Client: The target is a putative glutamine amidotransferase: MKFIGITCSVENKKIFLNRDYIESIAKLGFFPLIISPDITEKVIESIDEISGLIISGGGDINPEFYGERNTACKKLVPDERVLAEMKLIEIFIQKEKPVLGICYGMQLMNVFFQGTLYQNIETEIDHTKGSHEIKVVDDFLIKKDVYVVNSSHHQAVKSLGRGLEIFCMAGDGVVEGFYLKGHPFFVGVQWHPERDFSEASLSIWQSFAKKIK

The starting binder is a nanobody: QVQLVESGGGLVQAGGSLRLSCAASGFTSSLNTMAWFRRAPGKEREFVAAIRLDDGSTYYADSVKGRFTISRDHAKNTVSLQMNSLRPEDTAVYYCAAPFAEIYSVSDPGLYAYWGQGTRVTVSA

The two are predicted to dock like this:
């Protein structure tokens, strides 16, 4: 049984995570390990027992982490979650273990590599709900084509993090997916592949699973 | 594994000087901010000084400005804190800290991910 760590939301005295994440990990044949900030150091100490990492969705990253004052964020993720997840990214990169960042998780990966975010986007495409097209422009993970994905975010990549390569974008230029050059699997996607069975989402899950050792 | 290791602490008489050093290792991204914070007995951790490693910009708490100097050492990812004209109120454990990326408020300890074990500075009257 392979363990896949997955981070979760923190609110007051509670932690929580949408069930879609757990179901997605289980369908791949893996054991989900929910990681709160409280156990991050223990996870790091036991890194050899954990085969991959998923950074789940969430709210807005405090812009202080990418060198800006908060001007347009709505619901901030607690700083303790951000700091814990960055420590996890650090060790998983160093151990060359697969990492998948979903929505907020993608944005966190960008910030980890010194990228920045639009604190609120206003474009011709509504990214806060529904679905929209993406164009895959780099076939690293998914065949070059146009796909439809779900969408549920109001922030987006502004400056791309160092070493990251874009593989797909929405029609308005919003970055929808990137990967880290030279790593077996370090991938961020802006949509929620845990929420549907779209071709793009299935491709992400299959690619992630293939790199689990 | 990321590590920050402080050195150079000790006992010194008021008016004296000390030089602290912090060596950083194990970072995936090493071109960030490095900072010094301190904690006196019974007090909260307070900002002392920071340096941005990309452009050399320095920042100081008002209480140490003009007396302390933060600098990047010749060795990569090593910073020093030269402390001159030391006062009894400078007595504290001094901590080196680093964030993952360039942060806006360099004086906010809540934005720093990595912390050293600390080195004790005692300033006697």
């Amino acid at each position: 049984m392979k363990f896949i760590g997955i981070t979760c939301s923190v609110e007051n005295k509670k932690i929580f995570l949408n069930r879609d994440y757990i179901e997605s990990i289980a369908k791949l044949g893996f054991f989900p390990l929910i990681i709160s900030p409280d156990i991050t150091e223990k996870v790091i100490e036991s890194i050899d027992e954990i085969s991959g990492l998923i950074i789940s969705g969430g709210g807005d990253i405090n812009p202080e982490f990418y060198g800006e004052r908060n001007t347009a964020c709505k619901k901030l993720v607690p700083d303790e979650r951000v700091l814990a997840e960055m420590k996890l990214i650090e060790i998983f990169i160093q151990k060359e273990k697969p990492v998948l960042g979903i929505c907020y998780g993608m944005q966190l990966m960008n910030v980890f590599f010194q990228g920045t975010l639009y604190q609120n986007i206003e474009t011709e495409i509504d990214h806060t709900k529904g679905s929209h097209e993406i164009k895959v422009v780099d076939d690293f993970l998914i065949k070059k084509d146009v796909y439809v994905v779900n969408s549920s975010h109001h922030q987006a990549v502004k400056s791309l993090g160092r070493g990251l390569e874009i593989f797909c974008m929405a029609g308005d230029g919003v970055v929808e997916g990137f990967y880290l050059k030279g790593h077996p699997f370090f991938v961020g996607v802006q949509w929620h592949p845990e929420r549907d069975f779209s071709e793009a989402s299935l491709s992400i899950w299959q690619s992630f699973a293939k790199k689990i050792k | 594994q990321v590590q920050l290791v402080e050195s150079g602490g000790g006992l010194v008489q008021a008016g004296g000087s000390l030089r602290l050093s912090c060596a950083a290792s194990g970072f995936t991204s090493s071109l960030n901010t490095m900072a010094w914070f301190r904690r006196a007995p019974g007090k909260e951790r307070e900002f002392v000084a920071a340096i941005r490693l990309d452009d050399g910009s320095t920042y100081y708490a008002d209480s140490v400005k003009g007396r302390f100097t933060i600098s990047r050492d010749h060795a990569k990812n090593t910073v020093s804190l030269q402390m001159n004209s030391l006062r009894p109120e400078d007595t504290a454990v001094y901590y080196c800290a680093a964030p993952f990326a360039e942060i806006y408020s360099v004086s906010d300890p809540g934005l720093y991910a990595y912390w050293g074990q600390g080195t004790r500075v005692t300033v006697s009257a």

Where do they meet?

Consultant: On a largely helical surface. The binder's CDR3 lies against target residues Glu64 to Arg69, along with Met86, Lys87 and Phe112, while CDR1 reaches target Glu90 and Gln94. Numbering is sequential along each chain and follows no antibody scheme. All structures and binding effects here are predictions, and none is measured. Each round is compared with the incumbent, the best design so far.

Client: Binder Gly26, in CDR1, hydrogen-bonds through its backbone to target Gln94. Does Gly26Tyr improve binding?

Consultant: No, it makes predicted binding worse. The variant has no reliable placement on the target. Glycine allows backbone shapes that other residues resist, so the loop may need that freedom to sit here.

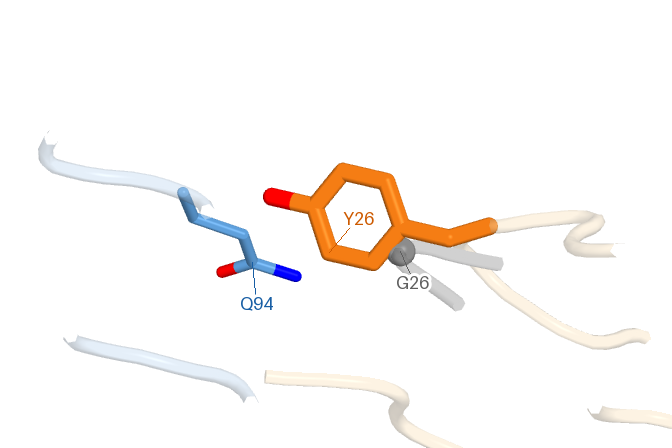
Gly26Tyr is laid onto the earlier pose near target Gln94, with the old residue gray, the new one orange and the target blue. Throughout, dashed lines are the polar contacts of just the one model drawn; only those that persist from model to model count as bonds in the text.

Client: Binder Gly110, in CDR3, grazes target Phe65, Asp79 and Leu83. True or false: Gly110Ser strengthens binding.

Consultant: False; computed binding gets weaker. How the variant docks is uncertain. Possibly even a small side chain crowds this spot or alters the turn of the loop.

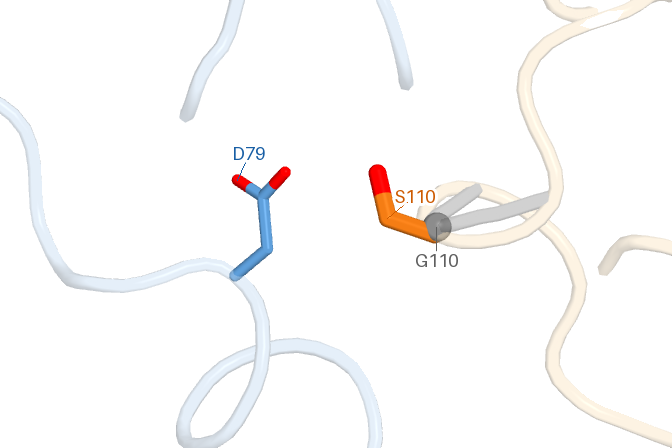
Gly110Ser is shown with target Asp79.

Client: Binder Phe100, in CDR3, rests against target Met86, Lys87 and Phe112. Is Phe100Tyr worse at binding than the incumbent?

Consultant: Yes, it is predicted to be worse, and no dependable complex emerges. The mutation adds only a hydroxyl, which may be costly to bury against a largely greasy patch.

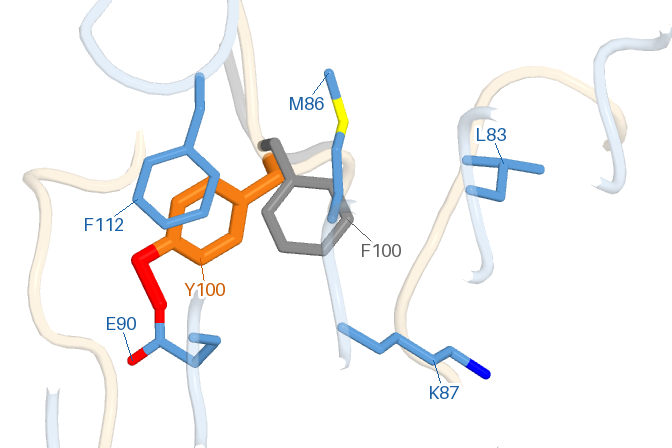
Phe100Tyr is shown among target Leu83, Met86, Lys87, Glu90 and Phe112.

Client: Binder Phe27, in CDR1, only brushes target Glu90. Would Phe27Tyr hurt the binder's grip?

Consultant: Yes, it is expected to weaken binding. The pose becomes uncertain, and so slight an original contact doesn't explain why. This position often supports the fold of CDR1 in nanobodies, so the effect could be internal.

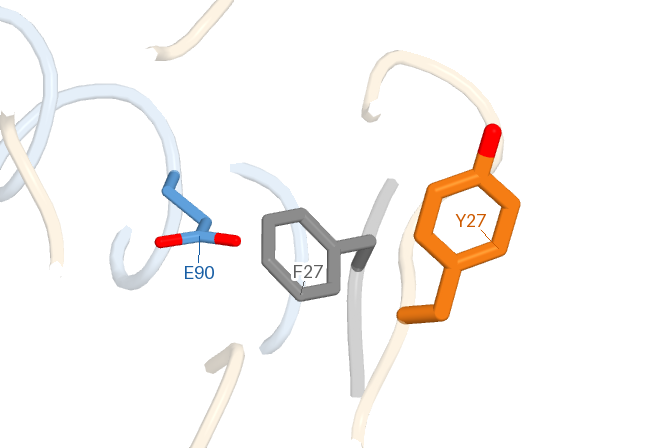
Phe27Tyr is shown beside target Glu90.

Client: Binder Gly26 bonds to target Gln94, and binder Tyr114 lies against target Lys87. Is binding gained or reduced with Gly26Lys plus Tyr114Arg?

Consultant: Neither; predicted binding is about the same, but the binder adopts a different pose. Its Lys26 finds no lasting partner, while its Arg114 forms a salt bridge with target Glu124 and a hydrogen bond to the backbone of target Asp172. That says little about either mutation in the original pose, and neither is kept.

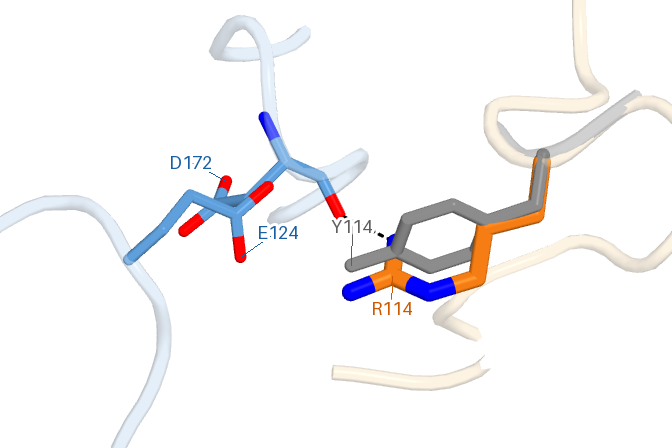
Tyr114Arg is shown with target Glu124 and Asp172, with the old binder laid onto the new pose.

Client: Binder Ala101, in CDR3, lightly touches target Phe65, Val111 and Gln114. Does binding survive Ala101Asn intact?

Consultant: No, it weakens in the prediction, leaving no trustworthy pose. A larger, polar amide probably fits poorly beside the target's nonpolar phenylalanine and valine.

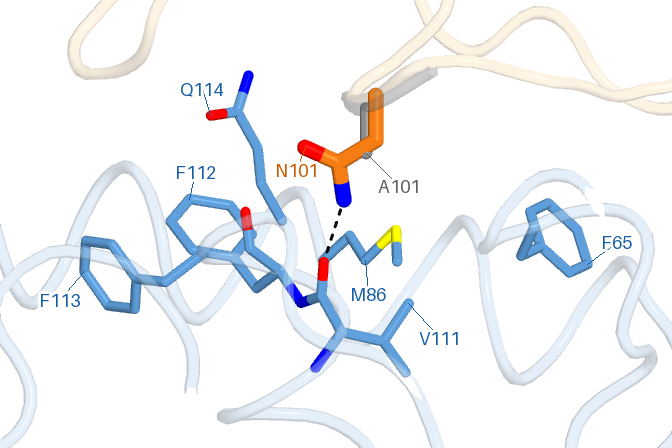
Ala101Asn is shown with target Phe65, Met86, Val111, Phe112, Phe113 and Gln114.

Client: In CDR3, binder Ser105 hydrogen-bonds to target Glu64 through both backbone and side chain, and the backbone of binder Ala113 bonds to target Lys87. Does Ser105Arg with Ala113Tyr improve binding?

Consultant: No, the pair makes modelled binding worse, and the new contacts can't be assigned. Losing the serine hydroxyl or adding bulk at either position could be responsible; this round cannot separate them.

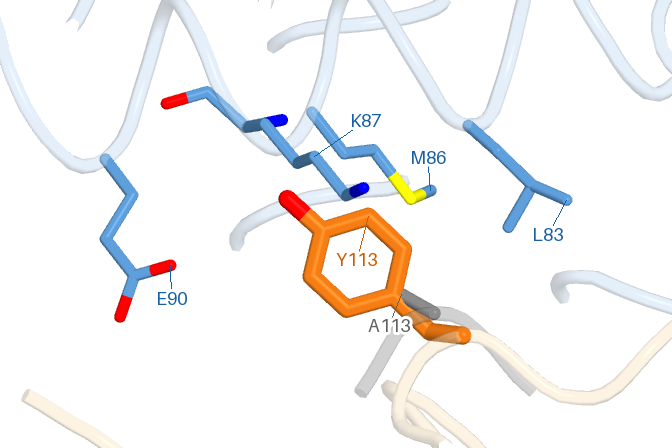
Ala113Tyr is shown with target Leu83, Met86, Lys87 and Glu90.

Client: Binder Gly110 sits near target Asp79 and Leu83, and binder Ala113 bonds to target Lys87. True or false: Gly110Ile with Ala113Asp strengthens binding.

Consultant: False; predicted binding gets weaker, with no settled arrangement. Aspartate could in principle pair with the lysine, but no benefit shows here. The result fits a need for glycine at 110, though either mutation may contribute.

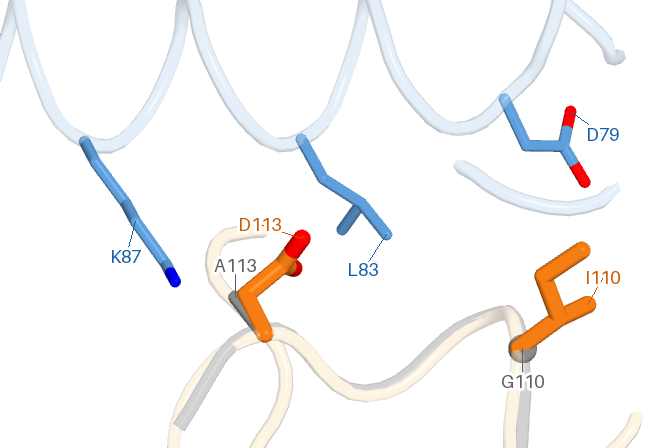
Ala113Asp and Gly110Ile are laid onto the earlier pose near target Asp79, Leu83 and Lys87.

Client: Binder Leu111, in CDR3, nestles against target Glu64 and Phe65. Is Leu111Phe worse at binding than the incumbent?

Consultant: Yes, it is computed to be worse, and its placement is unclear. Both residues are hydrophobic, so shape is the likelier issue: a rigid ring may not fit where a branched chain does.

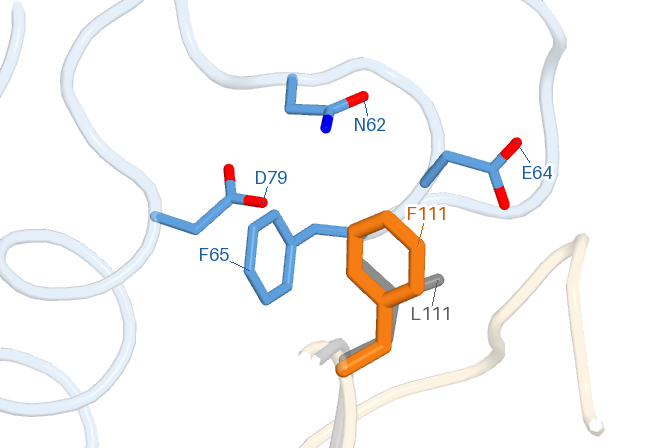
Leu111Phe is shown with target Asn62, Glu64, Phe65 and Asp79.

Client: Binder Phe100 contacts target Met86, Lys87 and Phe112, while binder Ser105 bonds to target Glu64. Would Phe100Val with Ser105Asn hurt the grip?

Consultant: Yes, it would weaken predicted binding, and no convincing pose remains. Valine offers less surface, and asparagine changes the hydrogen-bonding geometry, but this round alone can't assign blame.

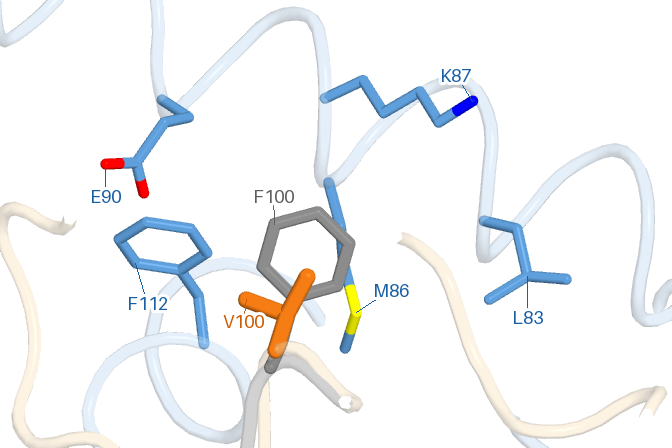
Phe100Val is shown with target Leu83, Met86, Lys87, Glu90 and Phe112.

Client: Binder Glu102, in CDR3, makes a backbone-to-backbone hydrogen bond with target Gly67. Is binding gained or reduced with Glu102Phe?

Consultant: Reduced, by prediction, with the docking left in doubt. Phenylalanine could make the same backbone bond, so the loss presumably reflects the missing charge or the added bulk.

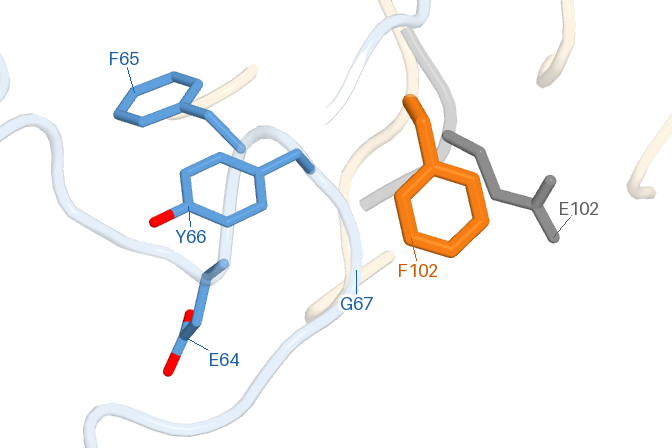
Glu102Phe is shown with target Glu64, Phe65, Tyr66 and Gly67.

Client: Binder Ser29, in CDR1, skims target Phe112, Phe113 and Gln114, and binder Tyr114 leans on target Lys87. Does binding survive Ser29Thr with Tyr114Phe intact?

Consultant: No, modelled binding weakens, and the complex is poorly defined. One mutation adds a methyl and the other removes a hydroxyl. Both look conservative, and the contacts don't reveal which matters.

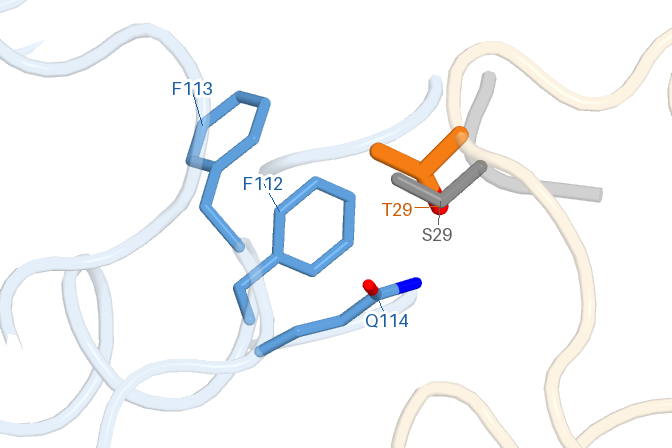
Ser29Thr is shown with target Phe112, Phe113 and Gln114.

Client: Take binder Phe100 again, against target Met86, Lys87 and Phe112. Does Phe100Val alone improve binding?

Consultant: No, it's predicted to be roughly neutral, so the starting design remains the incumbent. Valine still meets target Met86 and Phe112, though it lets go of Lys87. Taken with the tyrosine result, this suggests that being nonpolar matters more here than being aromatic. It also points to Ser105Asn, alone or in combination, as the trouble in the earlier pair.

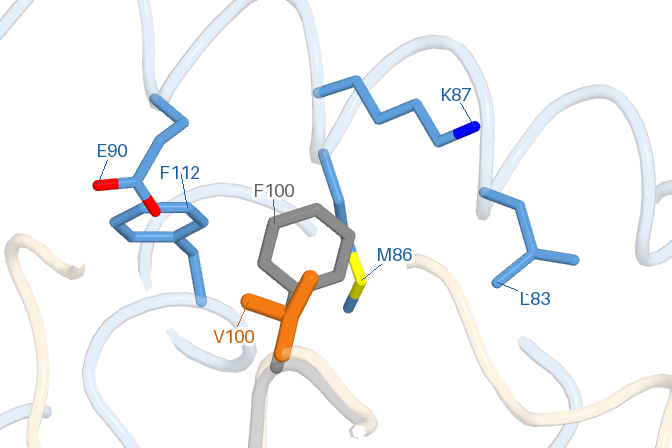
Phe100Val is shown among target Leu83, Met86, Lys87, Glu90 and Phe112.

Client: Back to binder Gly26 and its backbone bond to target Gln94. True or false: Gly26Leu strengthens binding.

Consultant: False; binding is expected to get weaker, and the variant finds no clear seat. Leucine and tyrosine both fare badly, while lysine appears only with a second mutation in another pose. The original arrangement therefore seems to favor glycine.

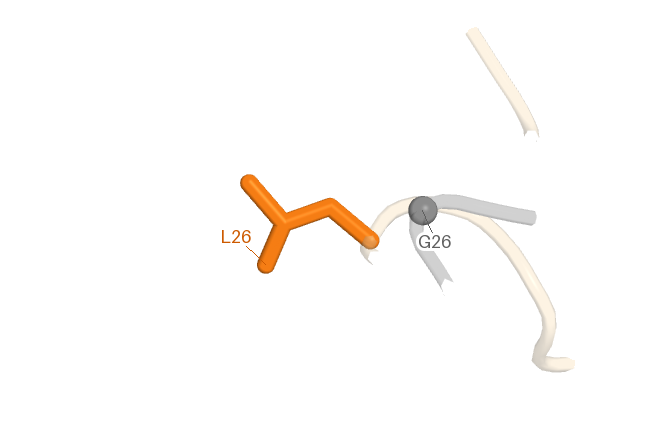
Gly26Leu is laid onto the earlier pose, with no target residue close enough to be drawn.

Client: Binder Tyr104, in CDR3, lies against target Glu64, Gly67, Glu68 and Arg69. It bonds backbone to backbone with Glu64 and also hydrogen-bonds to Arg69. Is Tyr104Arg worse at binding than the incumbent?

Consultant: No, it is predicted to be far better, and it becomes the incumbent. Arginine keeps the backbone bond and the same packing partners, while trading the hydrogen bond to target Arg69 for a salt bridge with target Glu64. Its long chain seems to replace the ring's packing, and the charge pairing apparently outweighs repulsion from the nearby Arg69.

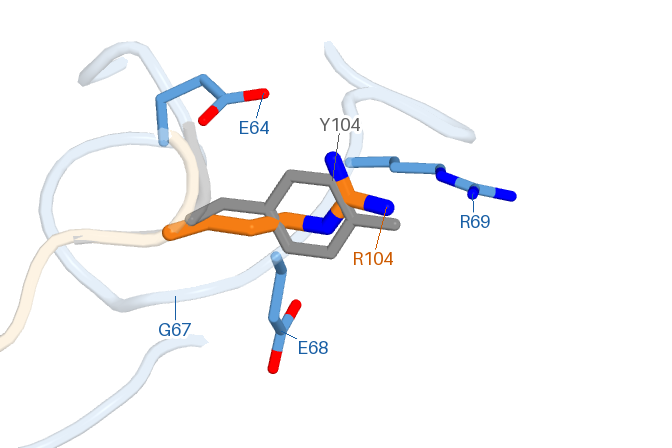
Tyr104Arg is shown with target Glu64, Gly67, Glu68 and Arg69.

Client: On that new incumbent, binder Asn32 in CDR1 makes only glancing contact with target Gln114. Would Asn32Gly hurt the grip?

Consultant: Yes, it would greatly weaken computed binding. Gly32 has no persistent target contact, and other CDR1 hydrogen bonds vanish: binder Gly26 releases target Gln94, and binder Thr28 releases target Glu90. Glycine may loosen the loop in this background.

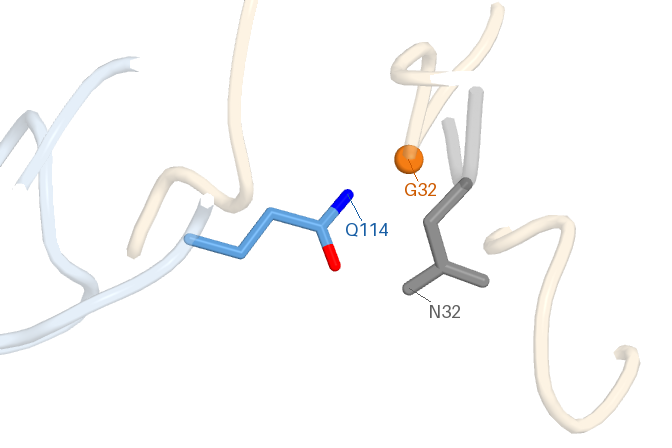
Asn32Gly is shown beside target Gln114.

Client: Binder Asn32 grazes target Gln114, and binder Pro99 in CDR3 has no stable contact with the target. Is binding gained or reduced with Asn32Gly plus Pro99Thr?

Consultant: Gained, by a large predicted margin, and both mutations join Arg104 in the incumbent. Their own contacts are slight: Gly32 brushes target Gln114, and Thr99 brushes target Leu83 and Met86. Elsewhere, binder Ser29 gains backbone and side-chain hydrogen bonds to target Glu90, and binder Thr28 settles against target Gln94. Glu90 loses its contact with binder Val2 and its bond to the Thr28 side chain.

Since Asn32Gly alone is harmful, Pro99Thr makes the difference in this background, perhaps by freeing the backbone so both loops can resettle. Whether it would help without Gly32 is unknown.

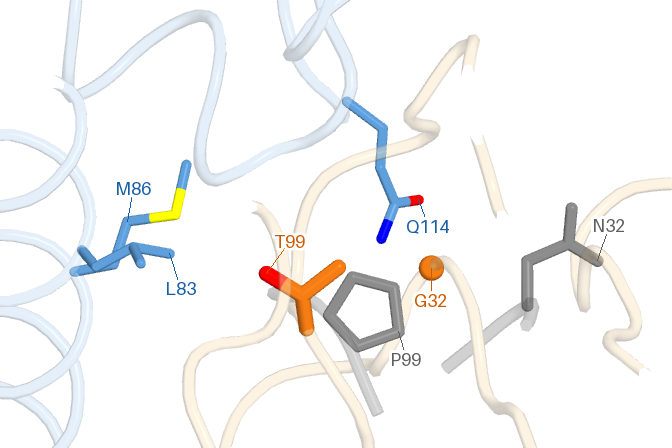
Asn32Gly and Pro99Thr are shown with target Leu83, Met86 and Gln114.

Client: Binder Asp54, in CDR2, just reaches target Arg162. Does binding survive Asp54Met intact?

Consultant: No, predicted binding weakens sharply, and the incumbent stays. Methionine lies against target Gln114 and Arg162, but binder Gly26 and Thr28 lose their hold on target Gln94 and Glu90, which the binder's N-terminal Gln1 and Val2 now engage. The added bulk may tilt the binder, and removing a negative charge near arginine may also cost something.

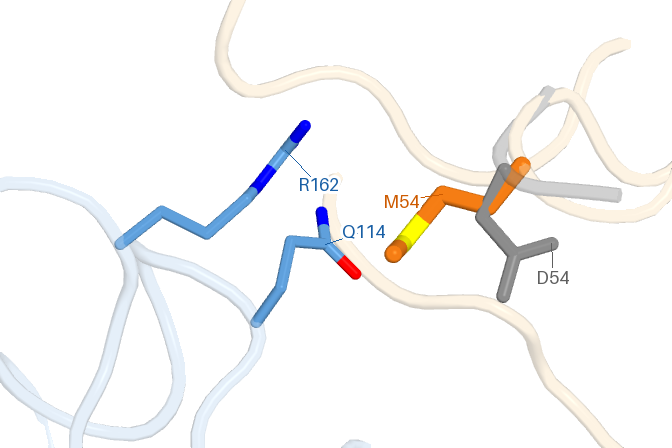
Asp54Met is shown with target Gln114 and Arg162.

Client: Which design is best overall?

Consultant: The one carrying Asn32Gly, Pro99Thr and Tyr104Arg. It is predicted to bind far better than the start, with a confidently modelled interface: QVQLVESGGGLVQAGGSLRLSCAASGFTSSLGTMAWFRRAPGKEREFVAAIRLDDGSTYYADSVKGRFTISRDHAKNTVSLQMNSLRPEDTAVYYCAATFAEIRSVSDPGLYAYWGQGTRVTVSA

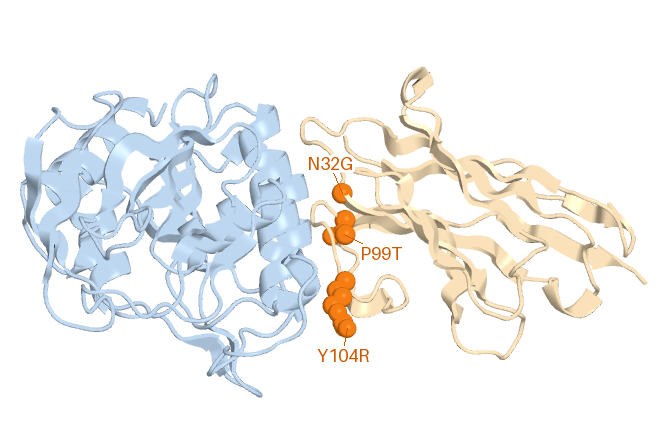
The whole final complex shows the target in pale blue and the binder in pale orange, with side chains that differ from the start as orange spheres.

Client: So what does this target want from a binder?

Consultant: The predictions favor a CDR3 anchored on target Glu64, with binder Arg104 supplying a long, positive side chain and Ser105 a small hydroxyl. Binder Glu102 bonds to the backbone of target Gly67 and, in the final design, forms a salt bridge with target Arg162, which argues for an acid there. Binder Ala101, Ile103 and Leu111 cover target Phe65 with aliphatic side chains. Binder position 100 suits a nonpolar residue, phenylalanine or valine, against target Met86 and Phe112, while binder Ala113 and Tyr114 hold target Lys87.

In CDR1, they favor Gly26 and the small, polar Thr28, Ser29 and Ser30, which together hydrogen-bond to target Glu90, Gln94 and Gln114. Binder Gly32 is favored only alongside Thr99.

On the binder, they discourage side chains at 26 and 110 in this pose, added polar groups at 27, 100 and 101, aromatic rings at 102 and 111, and methionine at 54. A new local contact appears to be a poor trade when it displaces CDR1.